# Fitting an antibody Fv to a UPF0235 protein

The binder covers a patch of helices, strands and loops on UPF0235 protein G4V39_08120 from Thermodesulfobacteriaceae, where hydrophobic side chains lie among charged ones. Every structure and binding outcome here is computed, not measured.

Target: MDPIVSHPQGVILKIHVQPRAKKTEIVGRHGQAVKIRLAAPPVDGRANEALVAYLAKILSRPRTDFSIISGAKGREKKILIRGATIEEVTKAFGV

Starting design: VH: EVQLVESGGGLIQPGGSLRLSCAASGLTIRYFGMHWVRQAPGKGLEWVSVLYFEGPPGYADSVKGRFTISRNNSKNTLYLQMNSLRAEDTAIYYCARLVARSLSSWGQGTLVTVSS VL: DIQMTQSPSSVSASVGDRVTITCRASQGVGYSNAWYQQKPGKAPQLLIYADDYLHSGVPPRFSGSGSGTDFTLTITSLQPEDFASYYCQQFSTPRGVTFGGGTKVEIK

This is the structural model for those sequences.
Amino acid sequence: MDPIVSHPQGVILKIHVQPRAKKTEIVGRHGQAVKIRLAAPPVDGRANEALVAYLAKILSRPRTDFSIISGAKGREKKILIRGATIEEVTKAFGV
Amino acid sequence: EVQLVESGGGLIQPGGSLRLSCAASGLTIRYFGMHWVRQAPGKGLEWVSVLYFEGPPGYADSVKGRFTISRNNSKNTLYLQMNSLRAEDTAIYYCARLVARSLSSWGQGTLVTVSS
Amino acid sequence: DIQMTQSPSSVSASVGDRVTITCRASQGVGYSNAWYQQKPGKAPQLLIYADDYLHSGVPPRFSGSGSGTDFTLTITSLQPEDFASYYCQQFSTPRGVTFGGGTKVEIK
């Protein structure tokens, strides 16, 4: 199962977050998810804001295109990226 | 920790063929967009090809139809099959991993010389 | 195709100087510009990605800036180990990676 899948509004990105990192970076895969080290504690909404800000910068898209649709409080997250294509996201992340 | 090691370069006559290899350790290449980039002697960097986890590979116009990128996942090795070689293909060939729209890891390169 | 015009093609500078290298894309690119350093006889190494993010291990004297079509790499205090060639790079979804022509930085 792919970490980047189709959605009627764009794509769903499956992410496994490793919190409390020194810097935010894409690491690789963790099961069926993209593994991201996140330079933020996992315990408040600021971690989710930092994650969305990072993804928006990597994809050159406004942050308003991104919605966390599951796992807001956990390490396993699904993020809807509105208007995105699988090709765009896959090629940009390199996964 | 991440290592990419290219091999298979050498001297070849125009019209000939070579197969380059890029052996990887410290990463699983199937999960990343893997690229070939070349540099002619004394010149700049030129993107050549990419292979993604899924979907069709990409090629620079200058090599389409002559070069084929592939990988062997069990050997964690990327390949570039180069056919119908021309003098302008003379270059150091690097393999590299793309992350976040940039080439974050590079091999040390292998020299291909196409000359009579 | 996206063309990257990089200038200057070379610069001679002294240790401690501020060096500025510019890169102009033929079309707007957003946060997809990157910079590479290549020392003589070595492979390129990533310095800056997403316009202004320092890659791990890159000294803070290096910085990236710019947006749209115009991007700048700045070395605020040139060191002897900074003698190298520098390349800008654009990422485009349909085309992949495109490089600028390079800038050779020579230490006087």
């Amino acid at each position: 199962m792919d970490p980047i899948v189709s959605h009627p509004q764009g794509v769903i990105l499956k992410i496994h977050v490793q919190p409390r990192a020194k810097k935010t970076e894409i690491v690789g895969r963790h099961g069926q998810a993209v593994k991201i080290r996140l330079a933020a504690p996992p315990v408040d909404g600021r971690a989710n804001e930092a994650l969305v800000a990072y993804l928006a910068k990597i994809l050159s898209r406004p942050r308003t295109d991104f919605s966390i649709i599951s796992g807001a409080k956990g390490r396993e997250k699904k993020i809807l990226i509105r208007g995105a294509t699988i090709e765009e996201v896959t090629k940009a992340f390199g996964v | 920790e991440v290592q990419l090691v290219e091999s298979g370069g050498g001297l070849i006559q125009p019209g000939g063929s070579l197969r380059l290899s890029c052996a990887a350790s410290g990463l699983t290449i199937r999960y990343f967009g893997m690229h070939w980039v070349r540099q002619a002697p004394g010149k700049g960097l030129e993107w050549v090809s990419v292979l993604y986890f899924e979907g069709p590979p990409g090629y620079a116009d200058s090599v389409k139809g002559r070069f084929t990128i592939s990988r062997n996942n069990s050997k964690n090795t990327l390949y570039l099959q180069m056919n119908s070689l021309r003098a302008e293909d003379t270059a150091i060939y690097y393999c590299a991993r793309l992350v976040a729209r940039s080439l974050s890891s590079w091999g040390q390169g292998t020299l291909v010389t196409v000359s009579s | 195709d996206i063309q990257m015009t990089q200038s200057p093609s070379s610069v001679s500078a002294s240790v401690g100087d501020r060096v500025t290298i510019t890169c102009r894309a033929s079309q707007g690119v957003g946060y997809s510009n990157a910079w590479y350093q290549q020392k003589p006889g070595k492979a390129p190494q990533l310095l800056i990605y997403a316009d202004d993010y320092l890659h791990s291990g890159v000294p803070p004297r290096f910085s990236g800036s710019g947006s749209g079509t115009d991007f700048t790499l700045t070395i605020t205090s040139l060191q002897p180990e900074d003698f190298a060639s520098y390349y800008c790079q654009q990422f485009s979804t349909p085309r992949g990676v495109t490089f600028g022509g390079g800038t050779k930085v020579e230490i006087k």

Binder residues are marked HC (heavy chain) or LC (light chain), and unmarked residues are the target's. Numbering is sequential along each chain. Each trial is compared with the parent, the best design so far.

## Trial 1: HC Gly33Glu and HC Phe53Tyr

HC Gly33 in CDR-H1 forms a backbone hydrogen bond with Gly94, and HC Phe53 in CDR-H2 rests against Arg29. Do these substitutions improve the predicted fit?

Result: No, predicted binding worsens greatly, and both are dropped. The complex cannot be modelled reliably. Glutamate may crowd the target's backbone, but neither substitution is isolated.

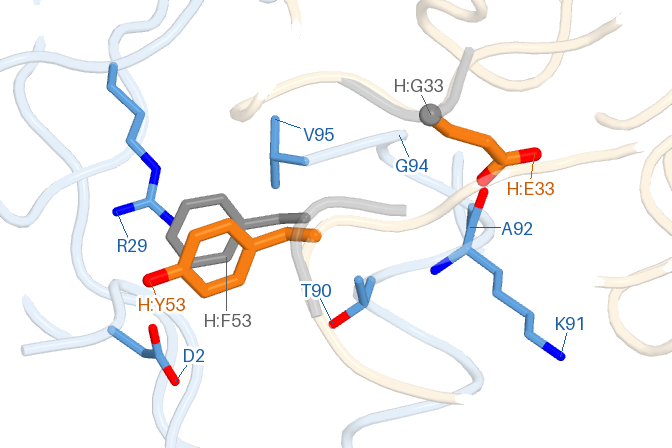
HC Gly33Glu and HC Phe53Tyr overlaid on the parent's pose near Arg29 and Gly94, with old side chains gray, new ones orange and target residues blue. Only one of the repeated predictions is pictured each time, with dashes for its possible hydrogen bonds; a bond that most other predictions lack is treated as absent in the text.

## Trial 2: HC Phe53His

HC Phe53 still lies against Arg29. Does histidine leave predicted affinity intact?

Result: No, it actually increases, and this becomes the parent. The smaller, more polar ring only grazes Arg29. It may suit the charged surroundings, though the contacts do not explain the gain.

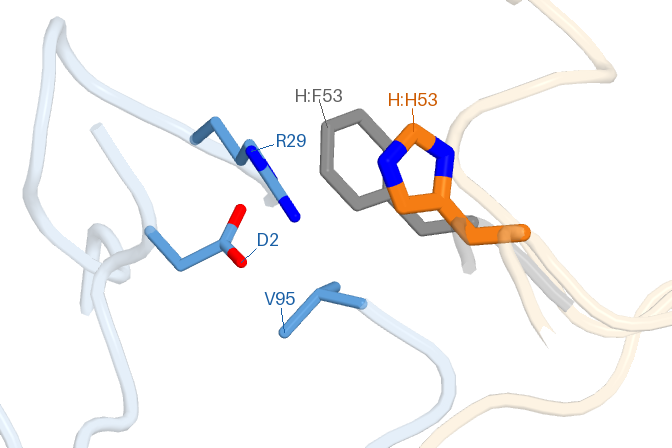
HC Phe53His with Asp2, Arg29 and Val95.

## Trial 3: LC Ser32Leu

LC Ser32 in CDR-L1 has no lasting contact with the target. Would the binder be expected to bind better or worse with leucine?

Result: Much worse, apparently, so serine stays. No dependable binding arrangement emerges. No direct contact is at stake, so the added bulk may disturb neighbouring loops.

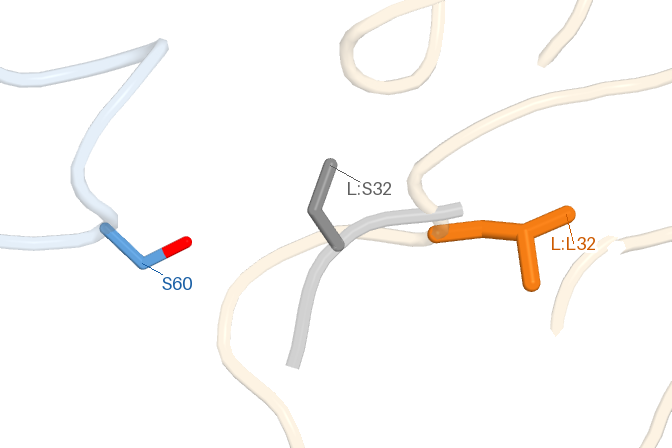
LC Ser32Leu overlaid on the parent's pose near Ser60.

## Trial 4: LC Tyr49Leu and LC Asp52Ile

Framework residue LC Tyr49 leans on Ile58, while LC Asp52 in CDR-L2 forms a salt bridge with Lys57. What are these substitutions likely to do to binding?

Result: Likely diminish it sharply, and both are discarded. The binder's placement becomes uncertain. Losing the aromatic ring, the negative charge or both could be responsible.

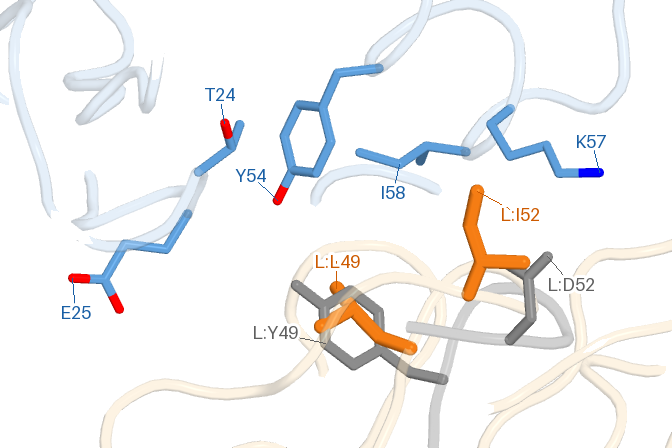
LC Tyr49Leu and LC Asp52Ile with Tyr54, Lys57 and Ile58.

## Trial 5: HC Gly33Ala

In this parent, HC Gly33 only brushes Gly94. With alanine, is modelled binding tightened or loosened?

Result: Tightened, by the look of it, and alanine is kept. It nestles against Gly94 and forms a backbone hydrogen bond with it. A methyl group probably fills a small space and steadies the loop.

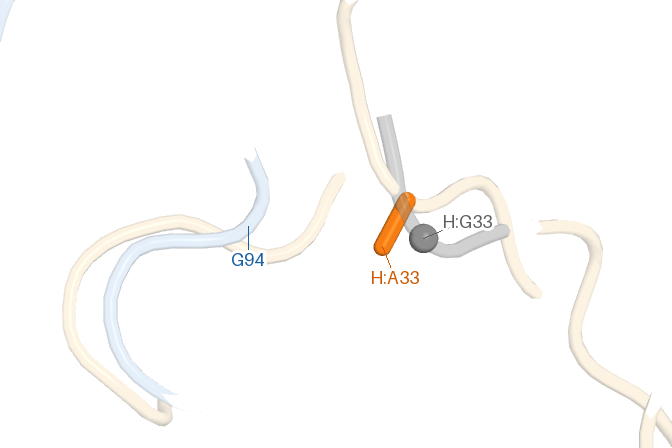
HC Gly33Ala beside Gly94.

## Trial 6: HC Phe32Tyr and HC Glu54Arg

HC Phe32 in CDR-H1 touches Gly28 and Val95. HC Glu54 in CDR-H2 sits near the similarly charged Asp2. Do these substitutions improve predicted complementarity?

Result: Yes, predicted binding improves, and both carry forward. HC Tyr32 keeps the ring's contacts, reaches Arg29 and hydrogen-bonds to its backbone. HC Arg54 turns a likely repulsion into a salt bridge with Asp2. Either could explain the gain.

Elsewhere, LC Tyr49 gains a hydrogen bond to Tyr54 and LC Asp51 a salt bridge with Lys57, while HC Ala100 loses a backbone hydrogen bond with Phe93.

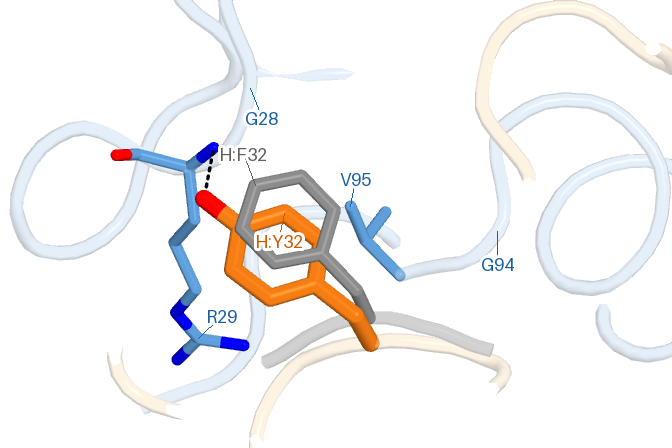
HC Phe32Tyr with Gly28, Arg29 and Val95.

## Trial 7: HC Ala100Val

HC Ala100 in CDR-H3 sits against Ile58 and shares a backbone hydrogen bond with Ala92. Does valine leave predicted affinity intact?

Result: No, it drops steeply, so alanine stays. Valine keeps those contacts and also reaches Ile26, so the contacts alone do not explain the loss. Its branched side chain may strain a tight site.

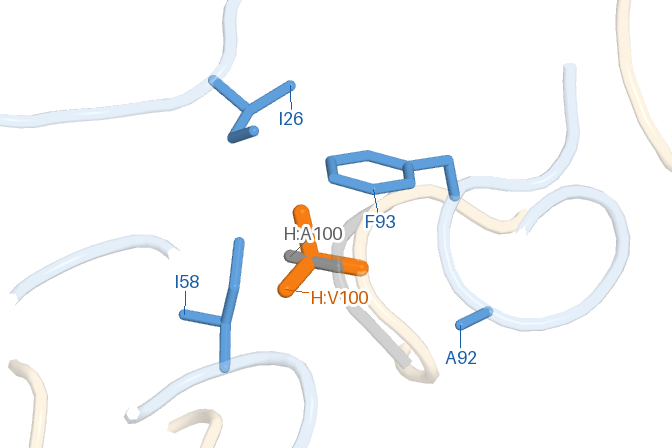
HC Ala100Val among Ile26, Ile58, Ala92 and Phe93.

## Trial 8: HC Arg101Ser

HC Arg101 in CDR-H3 lies against Leu59 and Ala92, and hydrogen-bonds to Ser60 and the backbones of Ile58 and Ala92. Would predicted binding be better or worse with serine?

Result: Far worse, and arginine remains. Serine still bonds to both backbones, but the packing and the Ser60 bond disappear, as does LC Tyr49's bond to Tyr54. Serine is probably too short to span this surface.

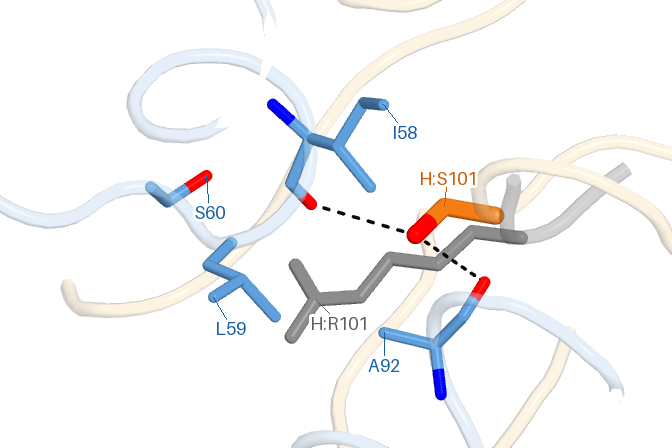
HC Arg101Ser with Ile58, Leu59, Ser60 and Ala92.

## Trial 9: HC Ala100Asp

HC Ala100 still touches Ile58 and bonds to Ala92's backbone. What is aspartate likely to do to binding?

Result: Likely diminish it severely, and the parent stands. The modelled complex becomes unreliable. Like valine, aspartate may be too large, and it would also bring charge into hydrophobic surroundings.

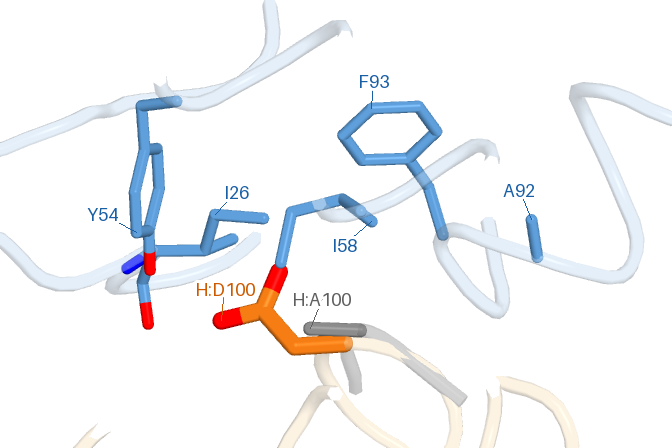
HC Ala100Asp overlaid on the parent's pose near Ile26, Ile58 and Phe93.

## Trial 10: HC Val99Ile

HC Val99 in CDR-H3 contacts the strand residue Ile26. With isoleucine, is predicted binding tightened or loosened?

Result: Tightened, it appears, giving a new parent. Isoleucine still meets Ile26, and HC Ala100 regains its backbone hydrogen bond with Phe93. The extra carbon may seat the loop more snugly.

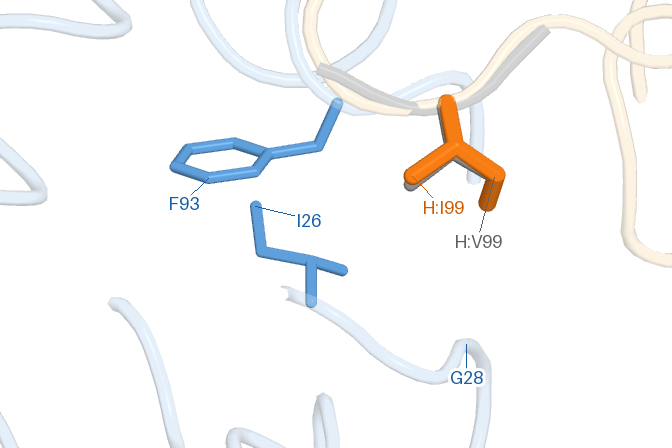
HC Val99Ile with Ile26, Gly28 and Phe93.

## Trial 11: HC Tyr32Phe and HC Arg54Asp

HC Tyr32 touches Gly28 and Val95 and bonds to Arg29's backbone, while HC Arg54 pairs with Asp2. Do these substitutions improve the predicted fit?

Result: No, predicted binding worsens, and neither is kept. Phenylalanine retains the packing but lacks the bonding hydroxyl, and aspartate finds no stable partner. This agrees with trial 6, again without separating the two positions.

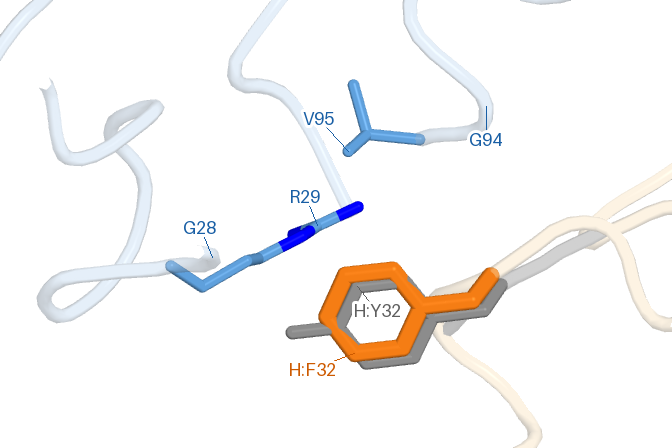
HC Tyr32Phe with Gly28, Arg29 and Val95.

## Trial 12: LC Tyr53Leu and LC Thr93Val

LC Tyr53 in CDR-L2 rests on Tyr54 and Lys57. LC Thr93 in CDR-L3 skims Glu87, Glu88 and Lys91. Do these substitutions leave predicted affinity intact?

Result: No, it actually rises, and both join the parent. Leucine keeps the same partners and valine settles against Glu87 and Glu88, although LC Asp51 loses its salt bridge with Lys57. Charged side chains have nonpolar stems that may suit these aliphatic residues, but neither substitution can be credited alone.

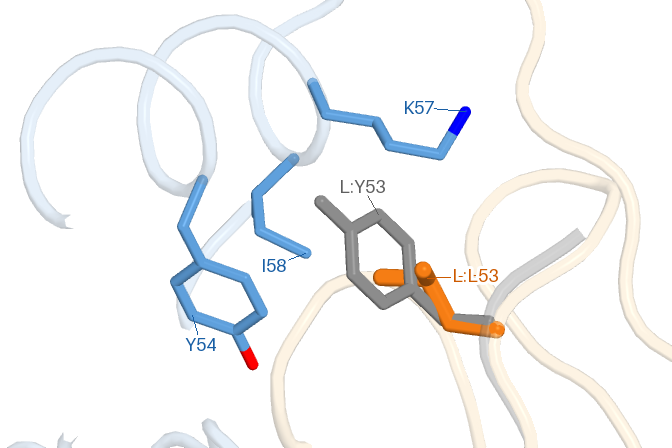
LC Tyr53Leu with Tyr54, Lys57 and Ile58.

## Trial 13: HC Tyr31Thr

HC Tyr31 in CDR-H1 lies along Arg29. Would the binder be expected to bind better or worse with threonine?

Result: Worse, apparently, so tyrosine stays. Threonine still touches Arg29 but probably covers less of it. LC Tyr49 stops packing against Tyr54, and new hydrogen bonds, from HC His53 to Asp2 and from LC Leu54's backbone to Lys23, do not compensate.

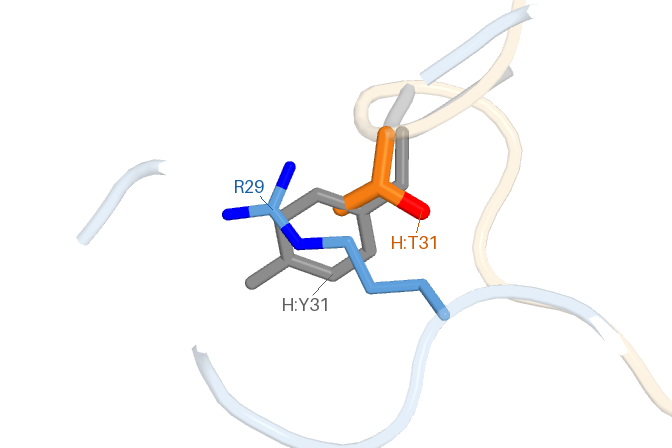
HC Tyr31Thr beside Arg29.

## Trial 14: HC His53Ser

HC His53 lightly contacts Asp2, Arg29 and Val95. What is serine likely to do to binding?

Result: Likely little or nothing, and histidine is retained. Serine hydrogen-bonds to Val95's backbone, while HC Arg54 adds packing against Asp2 and hydrogen bonds to Thr90 and Ile4's backbone. These bring no net gain, but a ring seems unnecessary here.

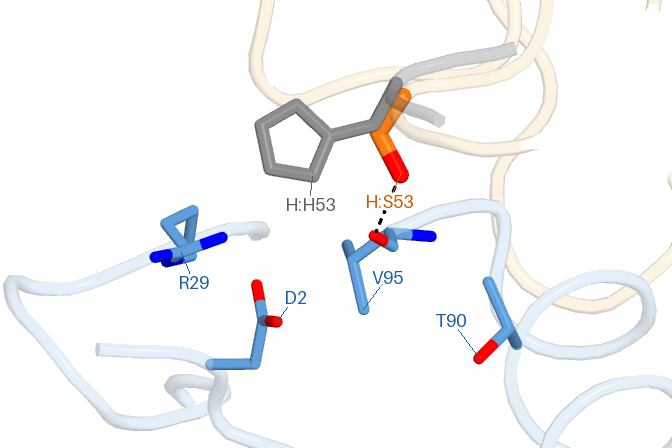
HC His53Ser with Asp2, Arg29, Thr90 and Val95.

## Trial 15: HC Tyr31Leu

HC Tyr31 again rests on Arg29. With leucine, is modelled binding tightened or loosened?

Result: Seemingly neither, and the parent is unchanged. Leucine lies against Arg29, as HC Tyr32 now does too, while LC Tyr49 loses its packing against Tyr54. Compared with threonine, this suggests that size and nonpolar surface matter more than aromaticity.

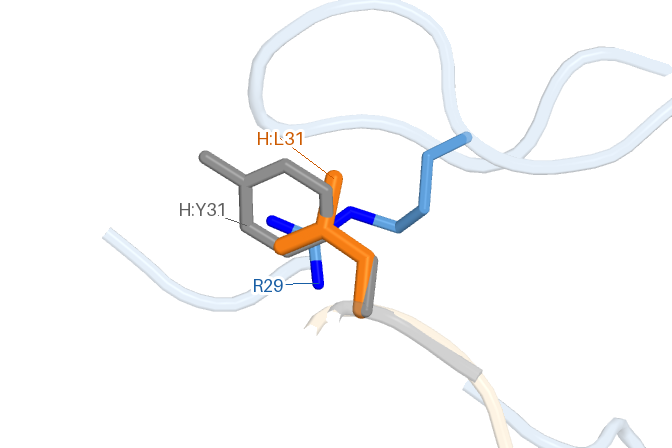
HC Tyr31Leu beside Arg29.

## What this target wants from a binder

The best design comes from trial 12. It carries HC Phe32Tyr, HC Gly33Ala, HC Phe53His, HC Glu54Arg, HC Val99Ile, LC Tyr53Leu and LC Thr93Val. It is predicted to bind far better than the start, with a confidently modelled interface.

Final design: VH: EVQLVESGGGLIQPGGSLRLSCAASGLTIRYYAMHWVRQAPGKGLEWVSVLYHRGPPGYADSVKGRFTISRNNSKNTLYLQMNSLRAEDTAIYYCARLIARSLSSWGQGTLVTVSS VL: DIQMTQSPSSVSASVGDRVTITCRASQGVGYSNAWYQQKPGKAPQLLIYADDLLHSGVPPRFSGSGSGTDFTLTITSLQPEDFASYYCQQFSVPRGVTFGGGTKVEIK

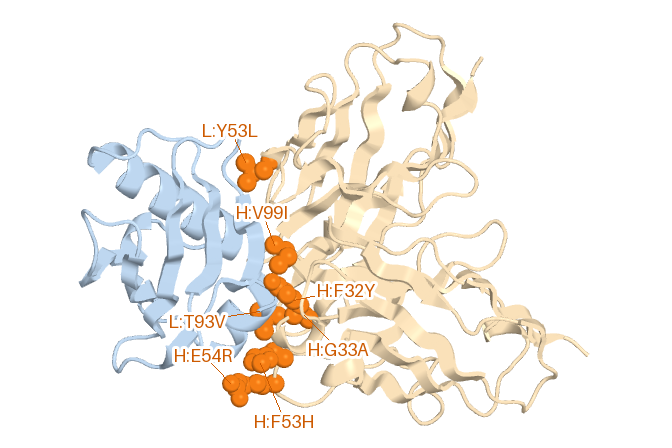
The final complex, target pale blue and binder pale orange, with side chains that differ from the start as orange spheres.

In CDR-H3, the predictions favor isoleucine at HC 99 against Ile26, small alanine at HC 100 against Ile58, and long arginine at HC 101 reaching Leu59, Ser60 and Ala92. Nearby, they favor a sizeable, largely nonpolar residue at HC 31, alanine at HC 33, and polar histidine or serine at HC 53. HC Tyr32 and HC Arg54 are supported as a pair, bonding to Arg29's backbone and Asp2.

On the light chain, they favor keeping LC Tyr49 and LC Asp52 against the helix bearing Tyr54, Lys57 and Ile58, and pairing aliphatic residues at LC 53 and LC 93. HC Tyr52 and LC Phe91 both cover Lys91 but remain untested.

The predictions argue against bulk or charge at HC 100, leucine at LC 32, a short side chain at HC 31 or HC 101, and possibly acidic residues at HC 33 and HC 54. Added contacts alone do not ensure better predicted binding.